An exposed valine on a short helix marked the binding site on the target, an ANTAR domain-containing protein from Gammaproteobacteria incertae sedis. Beside it lay a strand and a long helix bearing leucines among charged residues.

Target sequence: MQRVMVIDESAEHTELLAEALHETGYEIAETLSKPEQLVEHVERLMPDVILVDMVSPDRKVLEEIKRMHSRVPRPVVMFAGKGDSETIGEAVSAGVHAYVVDGFDVRRLRPILDVATARFRETQALLDELAKTRSTLQERKVIERAKGLLMEKKGMGENEAHQALRKLAMDQGKNWLR

Starting minibinder, 72 residues: SELRREVRRRIRELGERLEEKIEESEGDETRLVQLYQLQKVVKKLEKFVDGDPDDEELEQVLKILKKLEKKI

Backbone model:
Amino acid sequence: MQRVMVIDESAEHTELLAEALHETGYEIAETLSKPEQLVEHVERLMPDVILVDMVSPDRKVLEEIKRMHSRVPRPVVMFAGKGDSETIGEAVSAGVHAYVVDGFDVRRLRPILDVATARFRETQALLDELAKTRSTLQERKVIERAKGLLMEKKGMGENEAHQALRKLAMDQGKNWLR
Amino acid sequence: SELRREVRRRIRELGERLEEKIEESEGDETRLVQLYQLQKVVKKLEKFVDGDPDDEELEQVLKILKKLEKKI
């Protein structure tokens, strides 16, 4: 059963959300009435998705979502009373993955949660691939510099230096591609 | 380099096209979320390229750009 954290400024929709989520195979792990300390709550509960229900996107909640993503990224769905382009842009910039205006429909809740999760995973995968490319190249630059120093300072040939570095990496538990 | 110039050109063109699509999509919340998410990725790619990547990094950026272009 997937676990949902709910941020709901008022208790107006809490019961409806609880019933709708239960019918879709989700359970509410915690409901917060205020966005403060969102990161600490998320780190403790590790919810599968965060659902924000508010009339107007609040700067405070958006800043807490943004802070959360720097430490523990999670899928976020926002239900709001307004949805002009600028407001949606601010929400997406903060890390919101689905945005629904005045559309509390129990039948649509599961598809909305699925879309948010898919968008979260897709974006994370692209950024992870880019970060991995940079990390691999930095490792290669360190290896090439070390190889050059061995060739210059120790009189090794390139293959000898490469094998020496490969052996040293294996002794230290590092794994380099040949 | 020609690869660097091509990547920067594609980033600029994709960013401009996204701005146009966003302006055309007022009232379509689902499409706006998609477009703004693509824009967020494009901005991250731009910052990455401004950090003086080598050709292998540029090839990876180009691969990502081609994926993003298909979503517009």
């Amino acid at each position: 059963m997937q676990r949902v954290m709910v941020i709901d400024e008022s208790a107006e929709h809490t019961e409806l959300l609880a019933e709708a989520l239960h019918e879709t195979g989700y359970e509410i792990a915690e409901t917060l009435s205020k966005p403060e300390q969102l990161v600490e709550h998320v780190e403790r509960l590790m919810p599968d998705v965060i659902l924000v229900d508010m009339v107007s996107p609040d700067r405070k909640v958006l800043e807490e979502i943004k802070r959360m993503h720097s430490r523990v990224p999670r899928p976020v769905v926002m239900f709001a009373g307004k949805g002009d382009s600028e407001t949606i842009g601010e929400a997406v910039s903060a890390g919101v993955h689905a945005y629904v205006v005045d559309g509390f429909d129990v039948r649509r809740l599961r598809p909305i949660l699925d879309v948010a999760t898919a968008r979260f995973r897709e974006t994370q995968a692209l950024l992870d691939e880019l970060a991995k490319t940079r990390s691999t190249l930095q490792e290669r630059k360190v290896i090439e510099r070390a190889k050059g120093l061995l060739m210059e300072k120790k009189g090794m040939g390139e293959n000898e230096a490469h094998q020496a570095l490969r052996k040293l990496a294996m002794d230290q538990g590092k794994n380099w591609l040949r | 380099s020609e690869l660097r110039r091509e990547v920067r050109r594609r980033i600029r063109e994709l960013g401009e096209r996204l701005e146009e699509k966003i302006e055309e999509s007022e009232g379509d919340e689902t499409r706006l979320v998609q477009l703004y998410q693509l824009q967020k990725v494009v901005k991250k790619l731009e910052k990455f390229v401004d950090g003086d990547p080598d050709d292998e990094e540029l090839e990876q950026v180009l691969k990502i750009l081609k994926k993003l272009e298909k979503k517009i």

Every structure and binding effect described here was predicted by computation, not measured. Each variant was made from the running best, and its mutations were carried forward only where stated.

V7A shortened a valine in binder helix 1 that had no lasting contact with the target. Predicted binding was unchanged. The alanine was equally uninvolved, which probably explains the indifference.

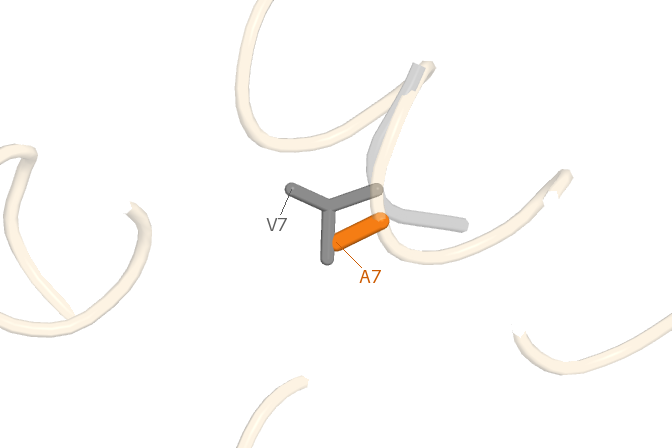
V7A is shown with the old side chain in gray and the new in orange; target residues, blue in close-ups, are too distant to appear here. Dashes in these pictures mark polar contacts in a single prediction; the text counts only contacts that most of the models share.

I22E/L32V/V33Y/F48H altered binder Ile22, which grazed target Ser85, and three helix 2 residues. Leu32 had rested on target Ser85 and Ile88, Val33 on Val92 and Tyr99, and Phe48 on Leu130 and Arg134. The calculation strongly disfavored the variant. No reliable bound arrangement emerged, so the loss could not be traced to any one mutation.

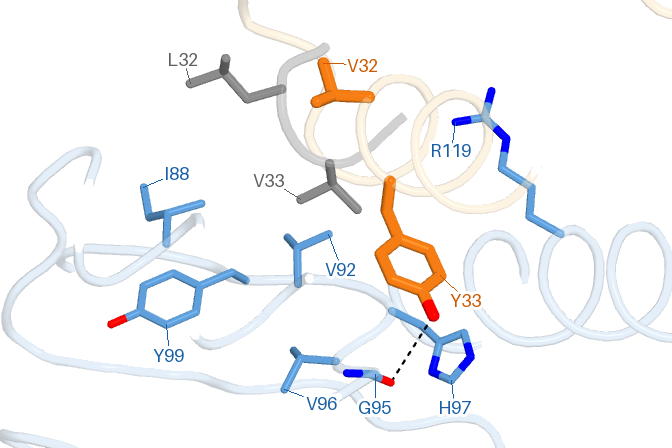
V33Y and L32V are shown with target Ile88, Val92 and Tyr99.

E29A/T30D changed the start of helix 2, where binder Glu29 lay against target Ile88 and Val101, and Thr30 brushed target Arg119. Predicted affinity increased, and both mutations entered the running best. Ala29 only skimmed target Ile88, Tyr99 and Val101, while Asp30 stayed in light contact with Arg119. Removing a carboxylate from a nonpolar patch may have helped, as may adding one near an arginine; the two effects were not separated.

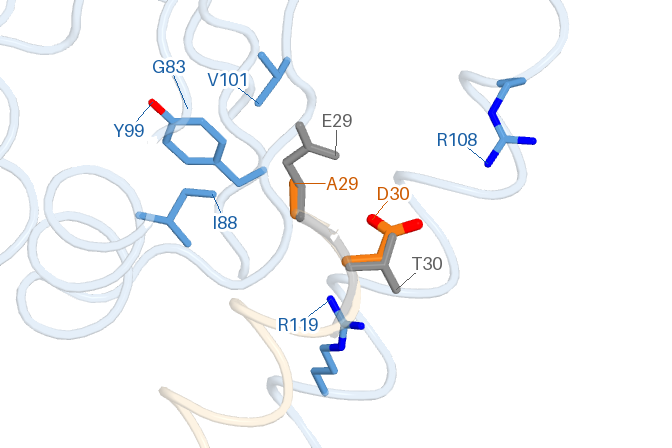
E29A and T30D are shown with target Ile88, Val101 and Arg119.

In Q34N/Q37E/K40S/P53G, the main contacts at stake were binder Gln37 against target Val92 and the hydrogen bonds from Lys40 to the target backbone at Val92 and Ser93. Binder Gln34 and Pro53 had just reached target Arg119 and Arg134, respectively. Predicted binding was weaker. Glu37 hydrogen-bonded to target Thr123, whereas Ser40 and Gly53 made no stable contact. Drawing a charge out of water near Val92 may have cost more than the new bond repaid.

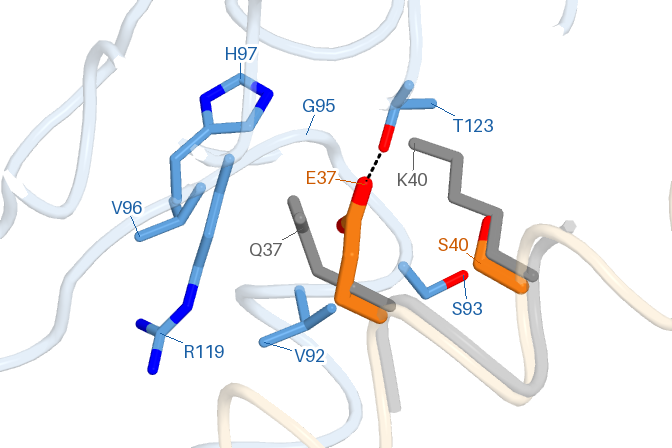
Q37E and K40S are shown with target Val92, Ser93 and Thr123.

F48V replaced the binder phenylalanine that lay on target Leu130 and Arg134 and hydrogen-bonded to the latter through its backbone. Predicted affinity held steady. Valine kept only the Leu130 contact, suggesting that the ring was dispensable.

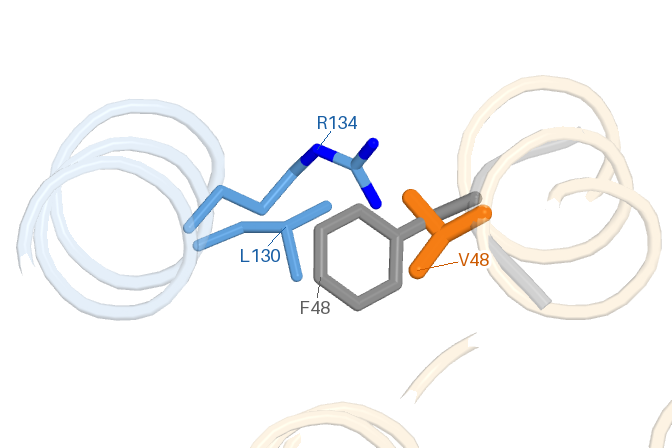
F48V is shown with target Leu130 and Arg134.

F48Q put a polar side chain in place of that same ring beside target Leu130 and Arg134. The calculation neither favored nor disfavored it. Glutamine leaned on Leu130 and hydrogen-bonded to its backbone, so the position appeared to accept varied chemistry.

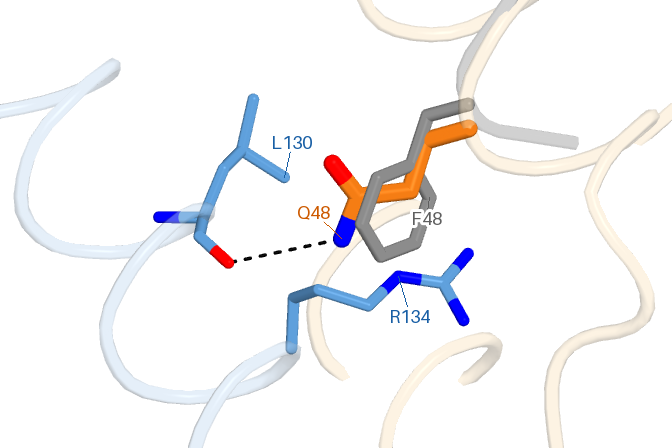
F48Q is shown beside target Leu130 and Arg134.

K40G removed the binder side chain that bonded to the backbone of target Val92 and Ser93. Predicted binding stayed about the same, although glycine made no persistent contact. Such hydrogen bonds may contribute little net energy where water can supply equivalent partners.

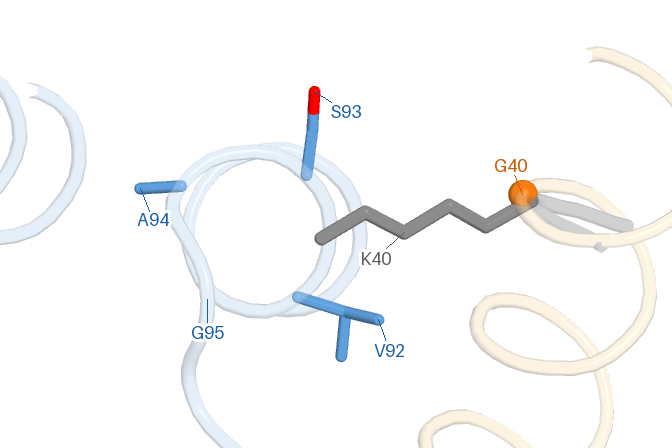
K40G is shown with target Val92, Ser93, Ala94 and Gly95.

D52E/E56K lengthened binder loop residue Asp52, which grazed target Arg134, and reversed the charge of Glu56 in helix 3, a salt-bridge partner of target Arg140. There was no appreciable change in predicted affinity. Glu52 lost touch with the target and Lys56 merely brushed target Thr133, implying that the salt bridge mattered little.

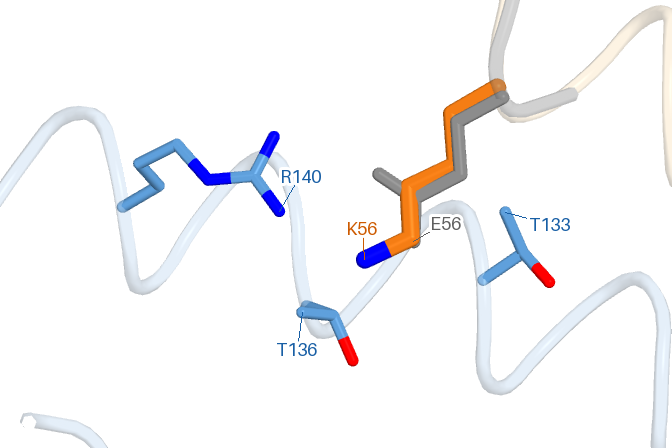
E56K is shown with target Thr133, Thr136 and Arg140.

Q37L exchanged the helix 2 glutamine lying against target Val92 for a nonpolar residue of similar size. It was predicted to improve binding and joined the running best. Leu37 nestled against target Val92 and Arg119, while binder Val33, Val41 and Leu45 gained contacts with target His97, Leu126 and Leu130, respectively. Covering Val92 with hydrocarbon instead of an amide probably outweighed the polar contacts lost elsewhere.

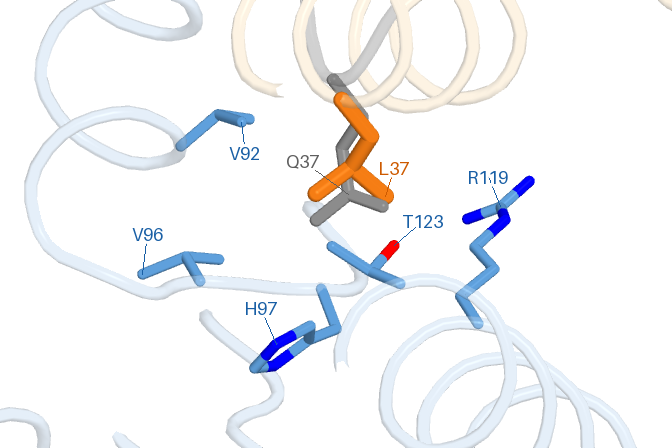
Q37L is shown with target Val92, His97 and Arg119.

L32M/Q34K/L37A/K67V changed binder Leu32, on target Ser85 and Ile88; Gln34, on Arg119; Leu37, on Val92 and Arg119; and Lys67, salt-bridged to Glu129. Predicted affinity decreased sharply. Met32 kept its predecessor's partners, but Lys34 and Ala37 scarcely reached the target and Val67 had no regular contact. Uncovering Val92 was a plausible cause, though the other mutations could have contributed.

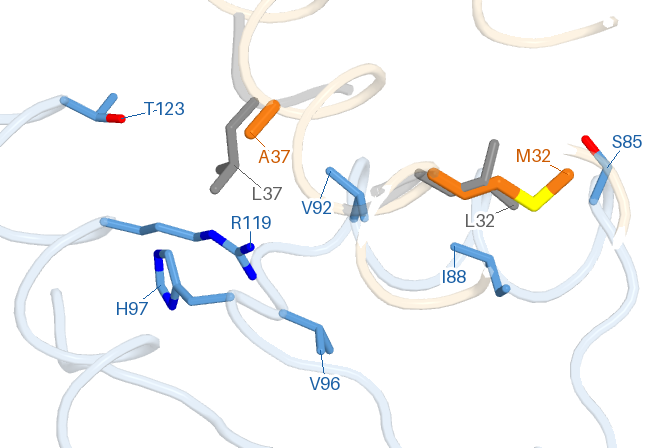
L32M and L37A are shown with target Ser85, Ile88, Val92 and Arg119.

I64N/L68E made two helix 3 residues polar: Ile64, which lay against target Glu129, and Leu68, which skimmed target Leu126. Predicted binding was essentially unchanged. Asn64 settled on Leu126, and Glu68 approached the similarly charged target Glu122, a repulsion that solvent may have screened.

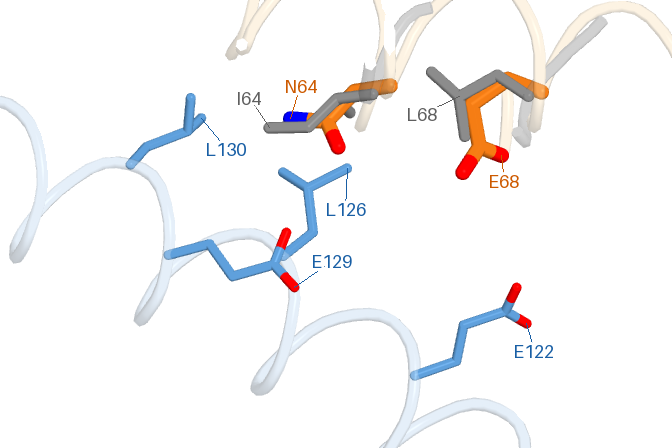
I64N and L68E are shown with target Glu122, Leu126 and Glu129.

E26K/Y36G/L37Y/K40I reworked the binder surface facing the short target helix. Tyr36 had spanned target Ser85, Ile88, Gly89 and Val92 and, like loop residue Glu26, hydrogen-bonded to Ser85. Leu37 had covered Val92 and Arg119, and Lys40 had bonded to the Val92 backbone. Predicted binding was greatly reduced. Tyr37 made extensive contacts, including hydrogen bonds to target Gly95, Val96 and His97, and Ile40 met Val92, but Gly36 and Lys26 hardly touched the target. The gains apparently could not offset losing the Tyr36 ring and the Ser85 bonds, and glycine may also have loosened the helix.

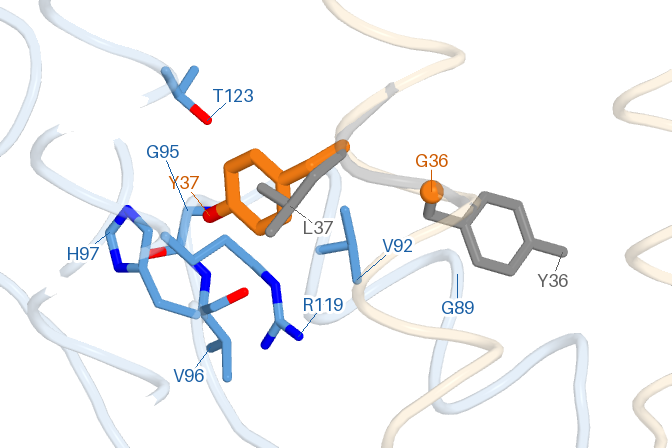
L37Y and Y36G are shown with target Gly89, Val92, Val96 and His97.

K44E/P53R altered binder Lys44, which rested on target Leu127, and loop residue Pro53, which brushed target Leu137. The calculation showed no preference. Glu44 retained the Leu127 contact, presumably through its methylene groups, and Arg53 sat near the positive charge of target Arg134 without evident net cost.

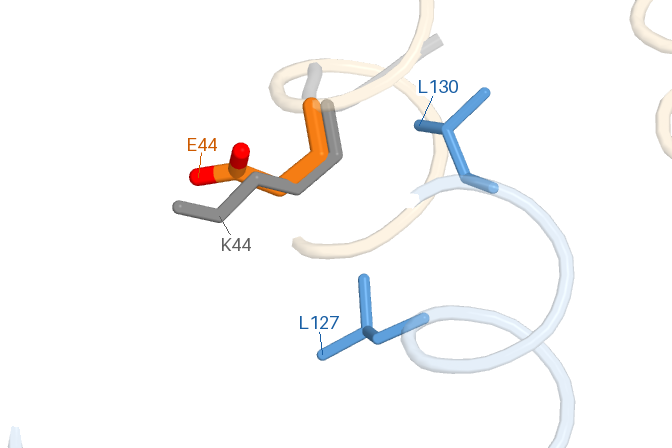
K44E is shown with target Leu127 and Leu130.

L32I/L37F replaced two binder leucines, the first on target Ser85 and Ile88 and the second on Val92 and Arg119. Predicted binding was much weaker. Ile32 kept the same partners, but Phe37 lay on target Arg119 and Thr123, away from Val92. Binder Val33 also lost Val92, and Asp30 traded its salt bridge with Arg119 for one with target Arg108. The ring may have been too bulky to sit as leucine had, although a cost from the β-branched isoleucine could not be excluded.

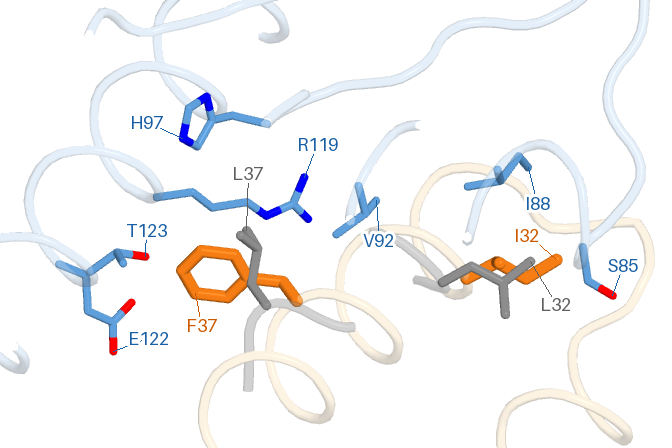
L37F and L32I are shown with target Ile88, Val92, Arg119 and Thr123.

L32W/E56W placed tryptophans where binder Leu32 met target Ser85 and Ile88 and where Glu56 paired with target Arg140. Predicted affinity remained similar. Trp32 additionally reached target Asp84, and Trp56 spread over target Thr133, Thr136 and Arg140, while binder Glu26 lost its bond to the Ser85 backbone. Extra surface at the ends of the interface seemed to bring no net benefit.

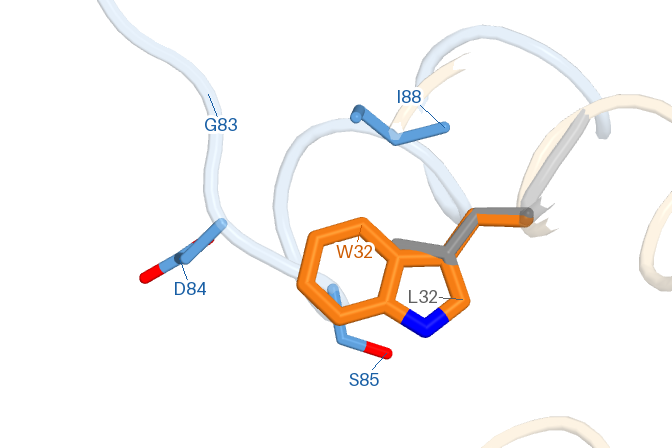
L32W is shown with target Asp84, Ser85 and Ile88.

L45A/E46K/F48V/Q60T shrank three binder residues facing the long target helix: Leu45, on target Leu130; Phe48, on Leu130, Thr133 and Arg134; and Gln60, just touching Thr133. Glu46 had no lasting contact. The variant was favored by the calculation and became the running best. Ala45 and Val48 still met Leu130, Thr60 lay against target Glu129, and Lys46 remained free. Binder Lys44 gained contact with Leu130, and Ile64 with target Leu126. Smaller side chains may have let the helices fit more closely, but no single mutation could be credited, and F48V alone had been neutral in an earlier background.

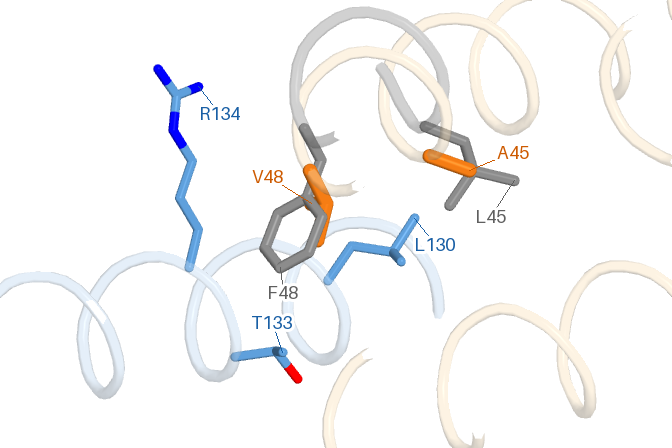
F48V and L45A are shown with target Leu130, Thr133 and Arg134.

A29P replaced the binder alanine that skimmed target Ile88, Tyr99 and Val101. Predicted binding was about as before. Proline sat more firmly on Ile88 and Val101 and was probably tolerated because the first turn of a helix accommodates its ring.

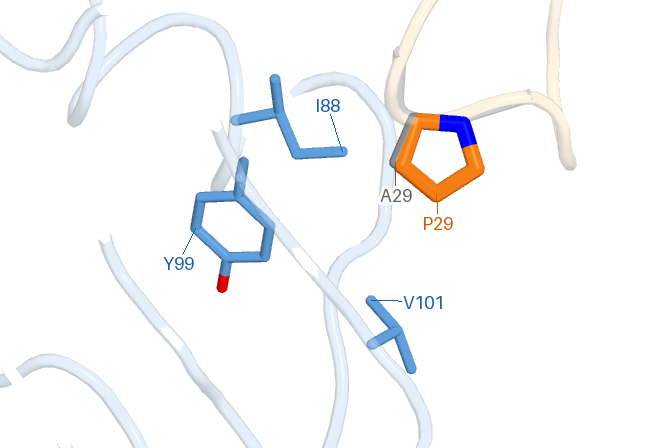
A29P is shown with target Ile88, Tyr99 and Val101.

The best design overall carried E29A/T30D/Q37L/L45A/E46K/F48V/Q60T. Its predicted binding was far stronger than that of the starting design, and its interface was modelled with confidence.

Final sequence: SELRREVRRRIRELGERLEEKIEESEGDADRLVQLYLLQKVVKKAKKVVDGDPDDEELETVLKILKKLEKKI

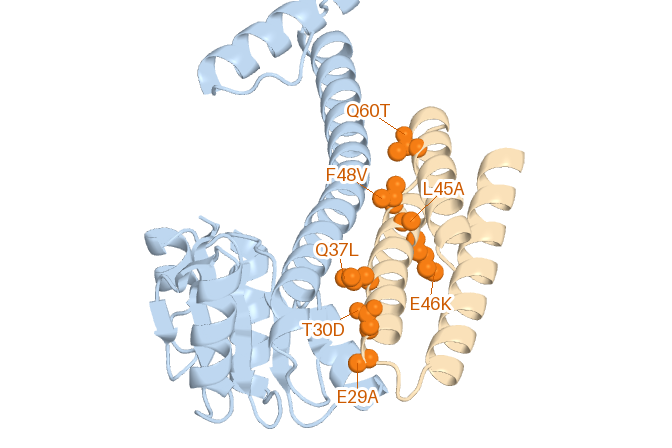
The whole final complex is shown with the target in pale blue, the binder in pale orange and the side chains that differ from the start as orange spheres.

The predictions favored a binder helix that covered target Val92 and its neighbors with Leu32, Val33, Tyr36 and Leu37, the tyrosine also hydrogen-bonding to target Ser85. A medium-sized aliphatic side chain at binder position 37 had the clearest support, since that gain came from a single mutation. Grouped mutations pointed to a small, uncharged residue at binder position 29, an acid at 30 facing target Arg119, and compact side chains at 45, 48 and 60 against target Glu129 and Leu130. The polar contacts of binder Lys40 and Glu56 appeared optional. The changes to avoid, each seen only in disfavored combinations, were a charged, tiny or aromatic residue at binder position 37, a bulky ring at 33 and the loss of Tyr36.